Biochemist: The binder covers a mostly helical surface of thiamine-phosphate pyrophosphorylase from Algoriphagus, where hydrophobic side chains lie among lysines and arginines.

The target sequence is: MSQFTRINPGVYLVVDPSINENQLMESLEKAIAAKPCAVQIWDNFKSPDQVAARICKIKAICRGTRIPILMNNHPEWVELFDLDGVHFDVLPSDHLLSLPKLRQQGKLIGVTINNDFDQIQQALFAKVDYLSFCSMFPSSTANSCDLVEFETVQKTREITSIPIFLAGGISPEKVPKLSDLDFDGIAVVSGVMSAADPGKAISNYQKLLTDLKK

The starting minibinder, of 66 residues, is: SSEMLEILKMLVEFMKEDLEKAKADYEEAKGKSEKARKKALRNARLVLIEYQQHQKALEDYKEANA

Modelled complex:
Amino acid sequence: MSQFTRINPGVYLVVDPSINENQLMESLEKAIAAKPCAVQIWDNFKSPDQVAARICKIKAICRGTRIPILMNNHPEWVELFDLDGVHFDVLPSDHLLSLPKLRQQGKLIGVTINNDFDQIQQALFAKVDYLSFCSMFPSSTANSCDLVEFETVQKTREITSIPIFLAGGISPEKVPKLSDLDFDGIAVVSGVMSAADPGKAISNYQKLLTDLKK
Amino acid sequence: SSEMLEILKMLVEFMKEDLEKAKADYEEAKGKSEKARKKALRNARLVLIEYQQHQKALEDYKEANA
């Protein structure tokens, strides 16, 4: 049974496993010291040969922390590598059958959402643990995502209390623009992992999020 | 099918657990700030609505497949 029953508020770190291995491991170690609320392994591997080794090294870095590790898009790898949850970029077509079974196994489930309220309601009905709205602002990393309307986030908050994360184009100067939204955190990829000091980058986001709550 | 029926029953059981947690959180919040009490009450009301939605989905499925 997983040791995690929810995703905590804060900075949700997405890790690109395709970058140079030494850079990845060093950046992640520094980032973890600042205690992000979760780590997602993006399924952007350069080759199948890297999958097991990189997942296992990421697990080793996070060992002994209280930070859940989620796999992007591959629920079979959650079981295979004993990870804490899965994050889907799109709600699976078999969500009503597959997601409750993952939840019964004690795994966290997240889904990326945009402006489609039917998808939001279907995800909530299948008992996902959190939602991630992508993309809040234009972003080269999220080039395939539609821009999320702030009203969509507001309407979603009205019907659910589960954690809501915002993603896509959220640099530090953009965070104050989100002040009218009721959300639980932000998901970041390159703005942290490519920083000279990834731990300081996370701490900066955490302070900005705390200042929004006033 | 019998698989879908069991899934819908499982979802109702998940919601029972969530509702009990939300009620316990509300009882705990009564000894805290007004902000904490309002947040816990709002959460409990939302969870109750979700529970009722899952109960209805299960009952509708049973009627359609009786």
């Amino acid at each position: 049974m997983s040791q995690f029953t929810r995703i905590n508020p804060g900075v949700y770190l997405v890790v690109d496993p395709s970058i140079n291995e030494n850079q990845l491991m060093e950046s992640l170690e520094k980032a973890i010291a600042a205690k992000p609320c979760a780590v997602q392994i993006w399924d952007n591997f350069k080759s199948p040969d890297q999958v097991a080794a990189r997942i296992c090294k990421i697990k080793a870095i996070c060992r002994g922390t209280r930070i859940p590790i989620l796999m992007n898009n591959h629920p079979e790898w959650v079981e295979l590598f004993d990870l804490d949850g899965v994050h889907f970029d799109v709600l699976p077509s078999d969500h009503l059958l597959s997601l409750p079974k993952l939840r019964q196994q004690g795994k966290l489930i997240g889904v990326t959402i945009n402006n489609d309220f039917d998808q939001i309601q279907q995800a909530l009905f299948a008992k996902v643990d959190y939602l991630s709205f992508c993309s809040m602002f234009p972003s080269s990393t999220a080039n395939s995502c539609d821009l999320v309307e702030f009203e969509t986030v507001q309407k979603t908050r009205e019907i659910t209390s589960i954690p809501i994360f915002l993603a896509g184009g959220i640099s530090p100067e953009k965070v104050p623009k989100l002040s009218d939204l009721d959300f639980d955190g932000i998901a970041v990829v390159s703005g942290v992992m490519s920083a000279a000091d990834p731990g300081k980058a996370i701490s900066n986001y955490q302070k900005l999020l705390t200042d929004l709550k006033k | 099918s019998s698989e879908m029926l069991e899934i819908l029953k499982m979802l109702v059981e998940f919601m029972k657990e969530d509702l009990e947690k939300a009620k316990a959180d509300y009882e705990e919040a009564k000894g805290k700030s007004e902000k904490a009490r309002k947040k816990a009450l709002r959460n409990a009301r939302l969870v109750l609505i979700e529970y009722q939605q899952h109960q209805k989905a299960l009952e509708d499925y049973k009627e359609a497949n009786a």

Structural biologist: However plausible, the structures and binding effects here are all computed, not measured. Each step mutates the working design, the best so far, and is compared with it.

Biochemist: Take M10S, in the binder's first helix. Met10 rests on the target's Pro100 and Gln104.

Structural biologist: That is predicted to weaken binding. The binder has no reliable placement afterward, perhaps because serine is too short to cover the proline ring.

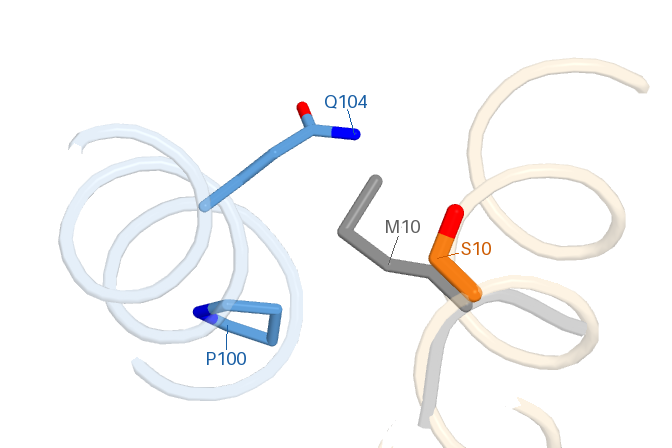
M10S overlaid on the earlier pose near Pro100 and Gln104, with the old side chain gray, the new one orange and target residues blue. The close-ups each come from a single predicted structure, whose polar contacts are dashed; a bond that most other predictions lack is treated as absent in the text.

Biochemist: What about H54Y, in the second helix? His54 lies against the target's Phe125 and hydrogen-bonds to its backbone.

Structural biologist: Predicted affinity is lower, and the binding mode becomes uncertain. Tyrosine keeps a ring, but probably cannot put a polar atom where histidine does.

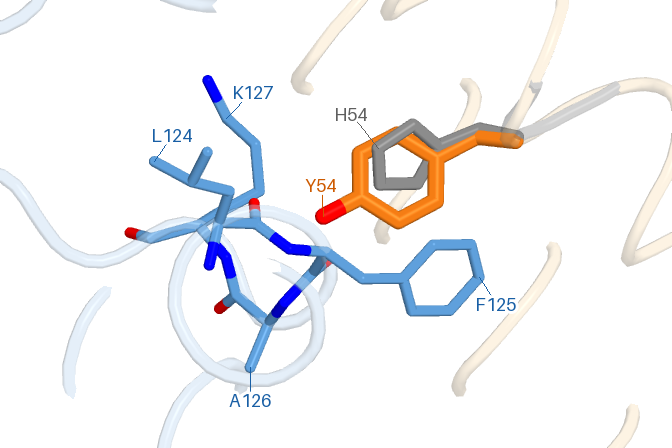
H54Y overlaid on the earlier pose, with target Leu124, Phe125, Ala126 and Lys127.

Biochemist: And I7F? Ile7, in the first helix, touches the target's Pro100 and Lys101.

Structural biologist: It is predicted to be harmful, and no convincing complex emerges. Both residues are hydrophobic, so the ring's bulk or shape is the likely problem.

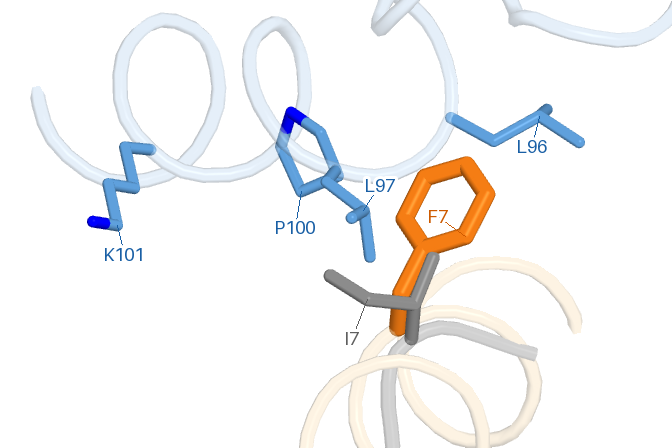
I7F beside target Leu96, Leu97, Pro100 and Lys101.

Biochemist: A57E changes a second-helix alanine that meets the target's Phe125.

Structural biologist: By the model, this variant is less likely to bind. Its contacts are unresolved, but glutamate would plausibly crowd the phenyl ring and bring charge into a greasy contact.

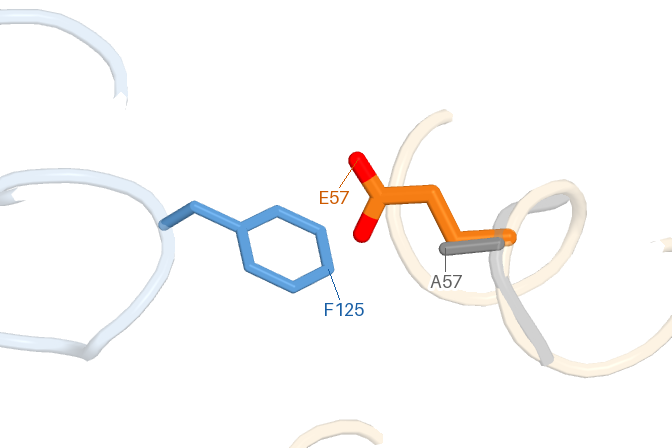
A57E overlaid on the earlier pose, with target Phe125.

Biochemist: R42E reverses a charge in the second helix. Arg42 hydrogen-bonds to the backbone of the target's Arg157, close to that residue's positive charge.

Structural biologist: The reversal is predicted to impair binding, leaving no dependable pose. Losing arginine's backbone bond may cost more than relieving the repulsion gains.

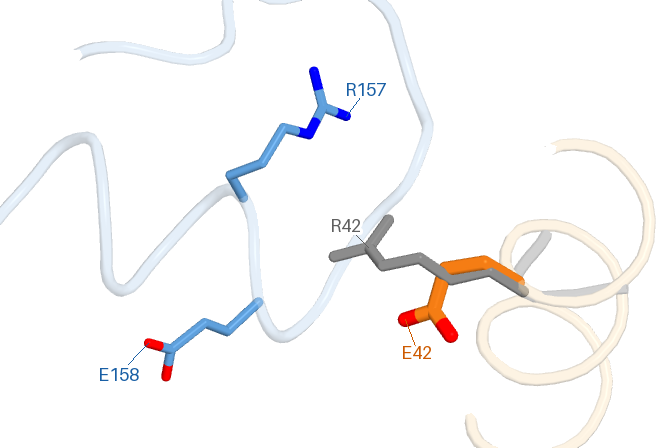
R42E overlaid on the earlier pose, with target Arg157 and Glu158.

Biochemist: How does D18E fare? Asp18, in the first helix, forms a salt bridge with the target's Lys127.

Structural biologist: It is predicted to be harmful, with the binder's position left in doubt. The charge is retained, so the extra methylene probably misplaces the carboxylate.

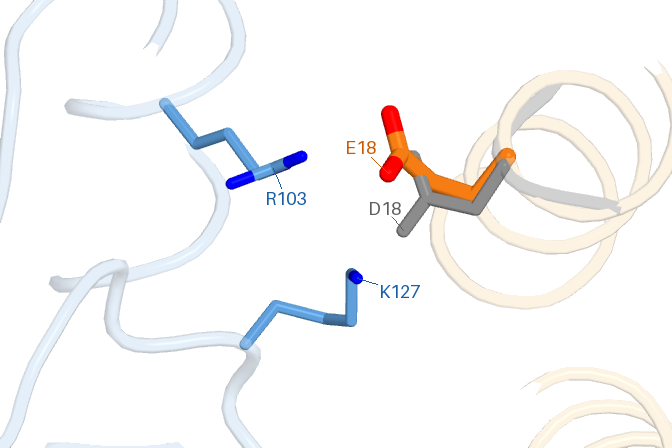
D18E overlaid on the earlier pose, with target Arg103 and Lys127.

Biochemist: L46S replaces a second-helix leucine nestled against the target's Ile159 and Thr160.

Structural biologist: Binding is predicted to weaken. No arrangement is trustworthy, but a small polar serine would presumably leave that patch uncovered.

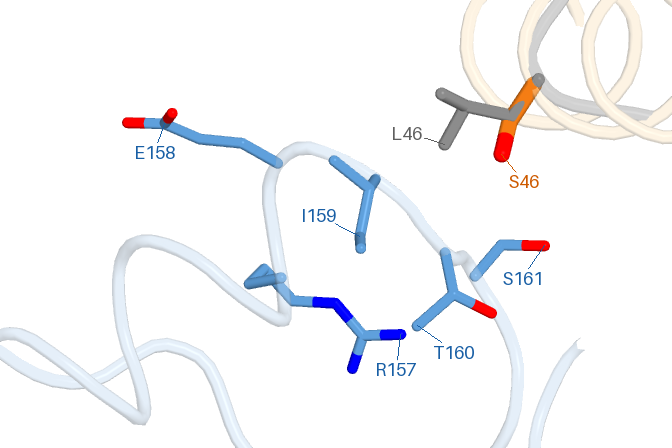
L46S overlaid on the earlier pose, with target Arg157 through Ser161.

Biochemist: R42K keeps the positive charge where the binder's arginine bonds to the backbone of target Arg157.

Structural biologist: Predicted affinity is lower, and the placement is unclear. Since neither glutamate nor lysine substitutes, arginine's reach and hydrogen-bonding geometry seem to matter more than charge alone.

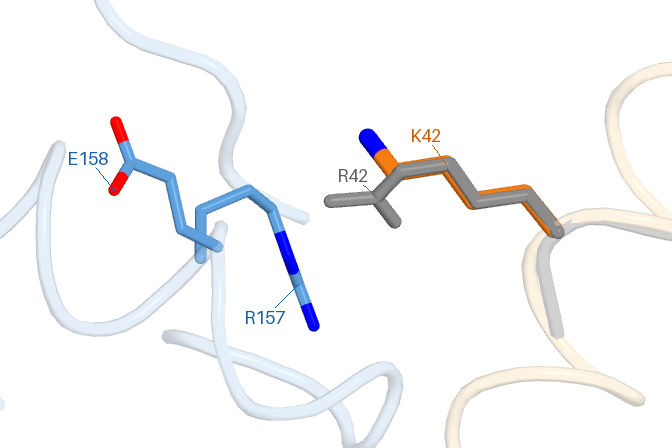
R42K overlaid on the earlier pose, with target Arg157 and Glu158.

Biochemist: What does M4L do? Met4, early in the first helix, touches the target's Leu96 and Leu97.

Structural biologist: It is predicted to be harmless, with about the same affinity. Leucine keeps only the Leu96 contact, which may be enough here. The working design retains methionine.

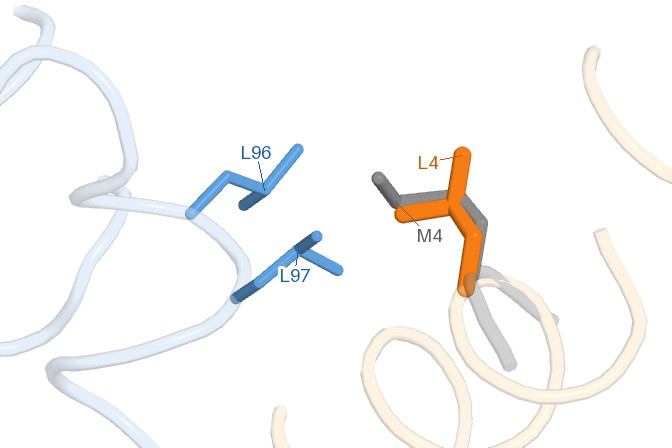
M4L beside target Leu96 and Leu97.

Biochemist: M10N puts an amide where the binder's methionine meets target Pro100 and Gln104.

Structural biologist: The model makes binding less likely and settles on no clear pose. Serine and asparagine together suggest that this site needs a longer, nonpolar side chain.

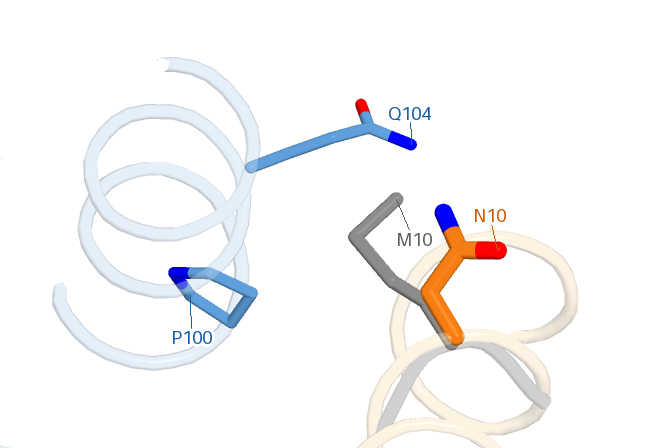
M10N overlaid on the earlier pose, with target Pro100 and Gln104.

Biochemist: D25E lengthens a first-helix aspartate that has no consistent target contact.

Structural biologist: That is predicted to be helpful, and it enters the working design. Glu25 has no regular partner at this step either, so contacts don't explain the gain. Glutamate's greater preference for helices might contribute.

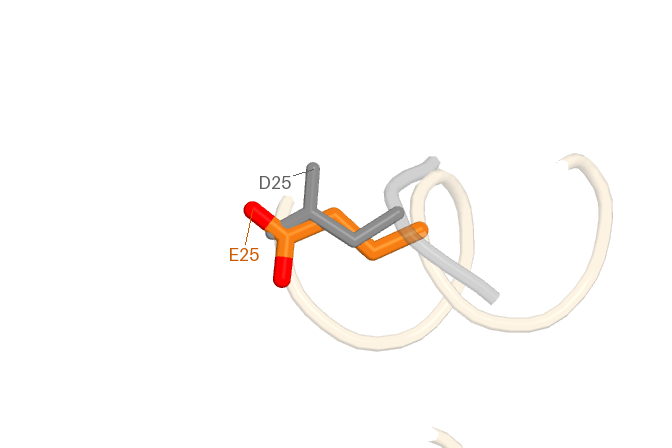
D25E, with no target residue near enough to draw.

Biochemist: And K21R, one turn away? Lys21 also makes no lasting contact with the target.

Structural biologist: Predicted affinity is much higher, so Arg21 joins Glu25 in the working design. The arginine finds no stable partner here, which leaves the large gain unexplained.

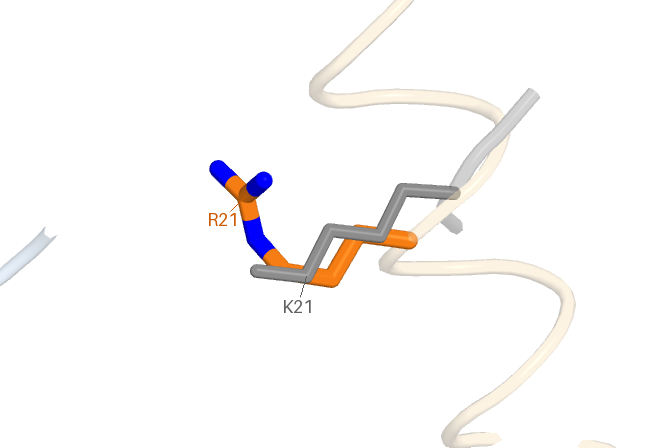
K21R, with no target residue within drawing range.

Biochemist: M15R changes a first-helix methionine that leans on the target's Lys127.

Structural biologist: It is predicted to impair binding severely. The complex is no longer well defined, possibly because a long, positive side chain crowds and repels that lysine.

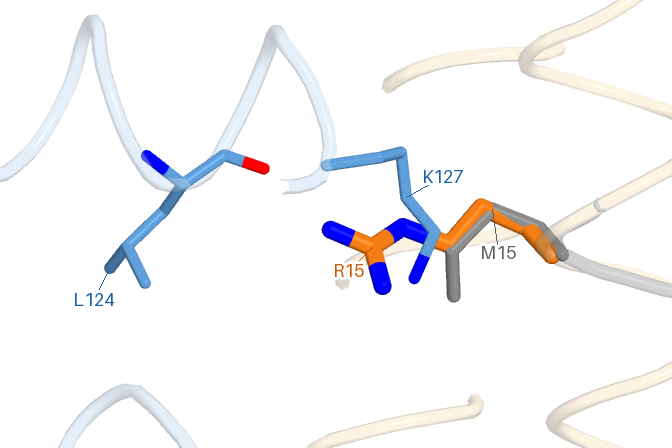
M15R overlaid on the earlier pose, with target Leu124 and Lys127.

Biochemist: H54I puts a branched hydrocarbon where the binder's histidine touches target Phe125 and bonds to its backbone.

Structural biologist: This variant is far less likely to bind, by the model, and cannot be placed with confidence. Isoleucine's side chain cannot hydrogen-bond, so, as with tyrosine, loss of histidine's particular fit is the likely cause.

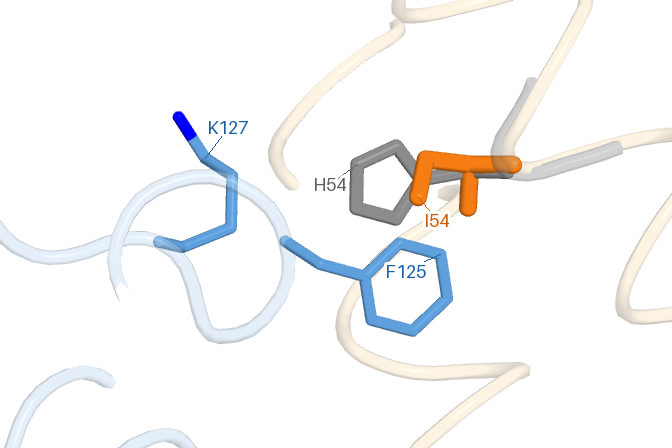
H54I overlaid on the earlier pose, with target Phe125 and Lys127.

Biochemist: What about L46M? In the working design, Leu46 contacts the target's Glu158, Ile159 and Thr160.

Structural biologist: It is predicted to weaken binding greatly. Methionine keeps Glu158 and Thr160 but trades Ile159 for Ser161, while the binder's Arg42 loses its bond and proximity to target Arg157. Taken with serine, this suggests that leucine's branched, nonpolar shape seats this stretch of helix.

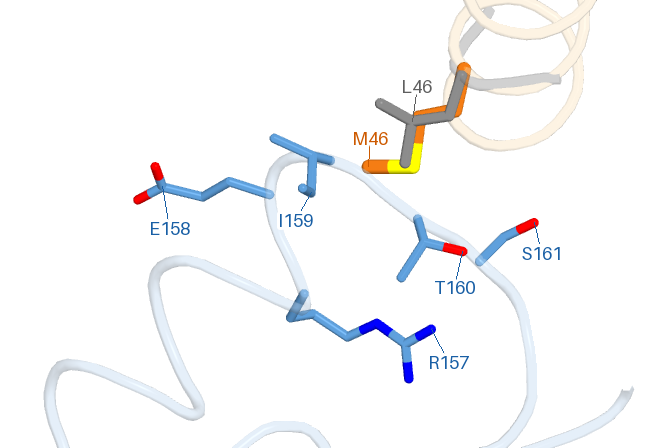
L46M beside target Arg157 through Ser161.

Biochemist: K23V alters a first-helix lysine with no persistent target contact.

Structural biologist: Predicted affinity is far lower. Valine has no regular partner either, yet the binder's Arg42 again disengages from target Arg157. Valine suits helices poorly and might disturb the fold, but local contacts offer no explanation.

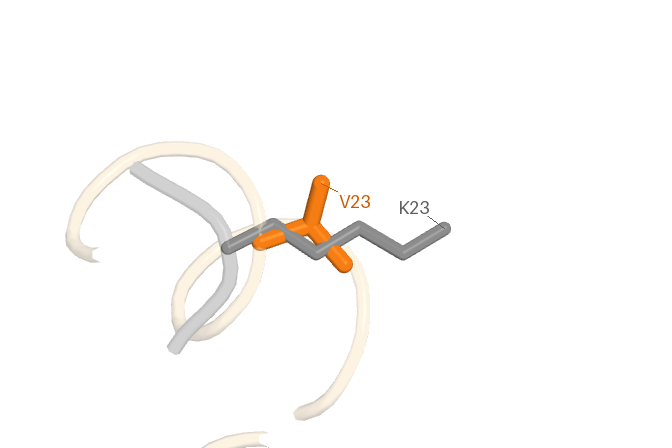
K23V, with no target residue close enough to show.

Biochemist: M15A trims the binder methionine that lies against target Lys127.

Structural biologist: That is predicted to strengthen binding greatly, and the working design takes it on. Ala15 still touches Lys127, and now the binder's His54 does too. A small side chain may let the lysine settle between the helices, where arginine would obstruct it.

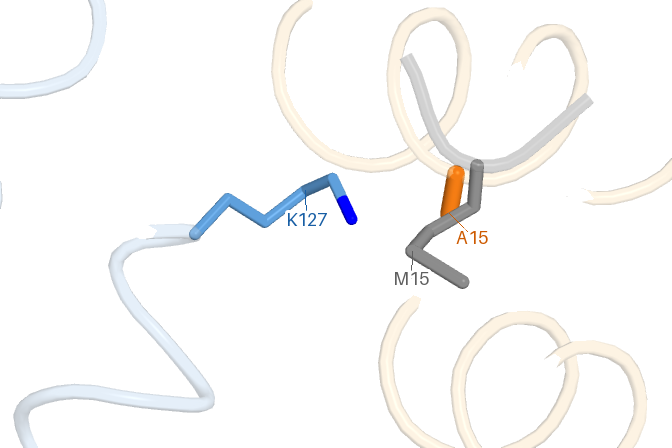
M15A beside target Lys127.

Biochemist: And H54F? The binder's His54 now touches target Phe125 and Lys127, and still bonds to the Phe125 backbone.

Structural biologist: It is predicted to be very harmful. The binder adopts a different pose, with Phe54 against the target's Pro48 and Val51. A ring without histidine's hydrogen bond apparently cannot hold the original site.

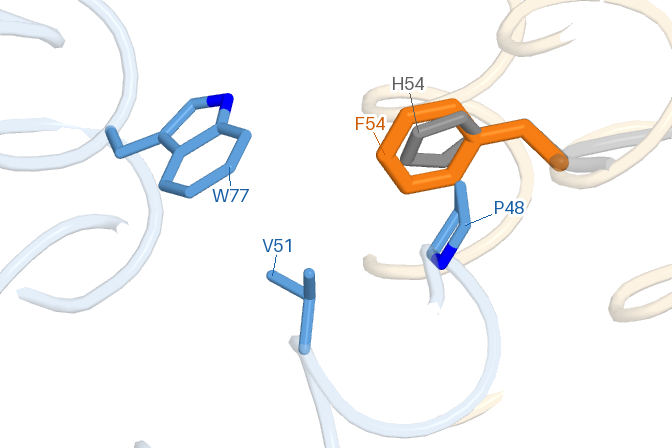
H54F with the old binder overlaid on the new pose, near target Pro48, Val51 and Trp77.

Biochemist: Which design comes out best overall?

Structural biologist: The one carrying M15A, K21R and D25E, with a confidently modelled interface and much higher predicted affinity than the start.

Its sequence is: SSEMLEILKMLVEFAKEDLERAKAEYEEAKGKSEKARKKALRNARLVLIEYQQHQKALEDYKEANA

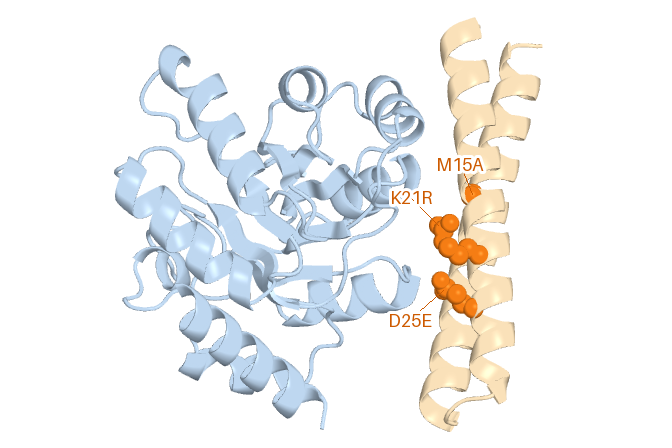
The final complex, with the target pale blue, the binder pale orange and the M15A, K21R and D25E side chains as orange spheres.

Biochemist: So what does this target want from a binder?

Structural biologist: The predictions favor a nonpolar first-helix face over the target's Pro100, with Ile7 and Met10 alongside the untested Leu11 and Phe14. Binder position 4 accepts methionine or leucine. Near target Lys127, they favor a small Ala15 and a short, acidic Asp18, which in the final design also pairs with target Arg103.

They also prefer Arg21 and Glu25 on the binder. In the final complex, Glu25 forms a salt bridge with target Arg6, while Arg21 sits near the like-charged target Arg103, so its benefit remains unexplained.

On the second helix, they favor Arg42 and His54 for hydrogen bonds to the target's backbone, Leu46 against target Ile159, and a small Ala57 against target Phe125. They argue against short polar residues at binder positions 10 and 46, phenylalanine at 7, arginine at 15, valine at 23 and glutamate at 57. Even conservative mutations at 18, 42 and 46 are disfavored, which suggests that length and shape matter as much as chemical class.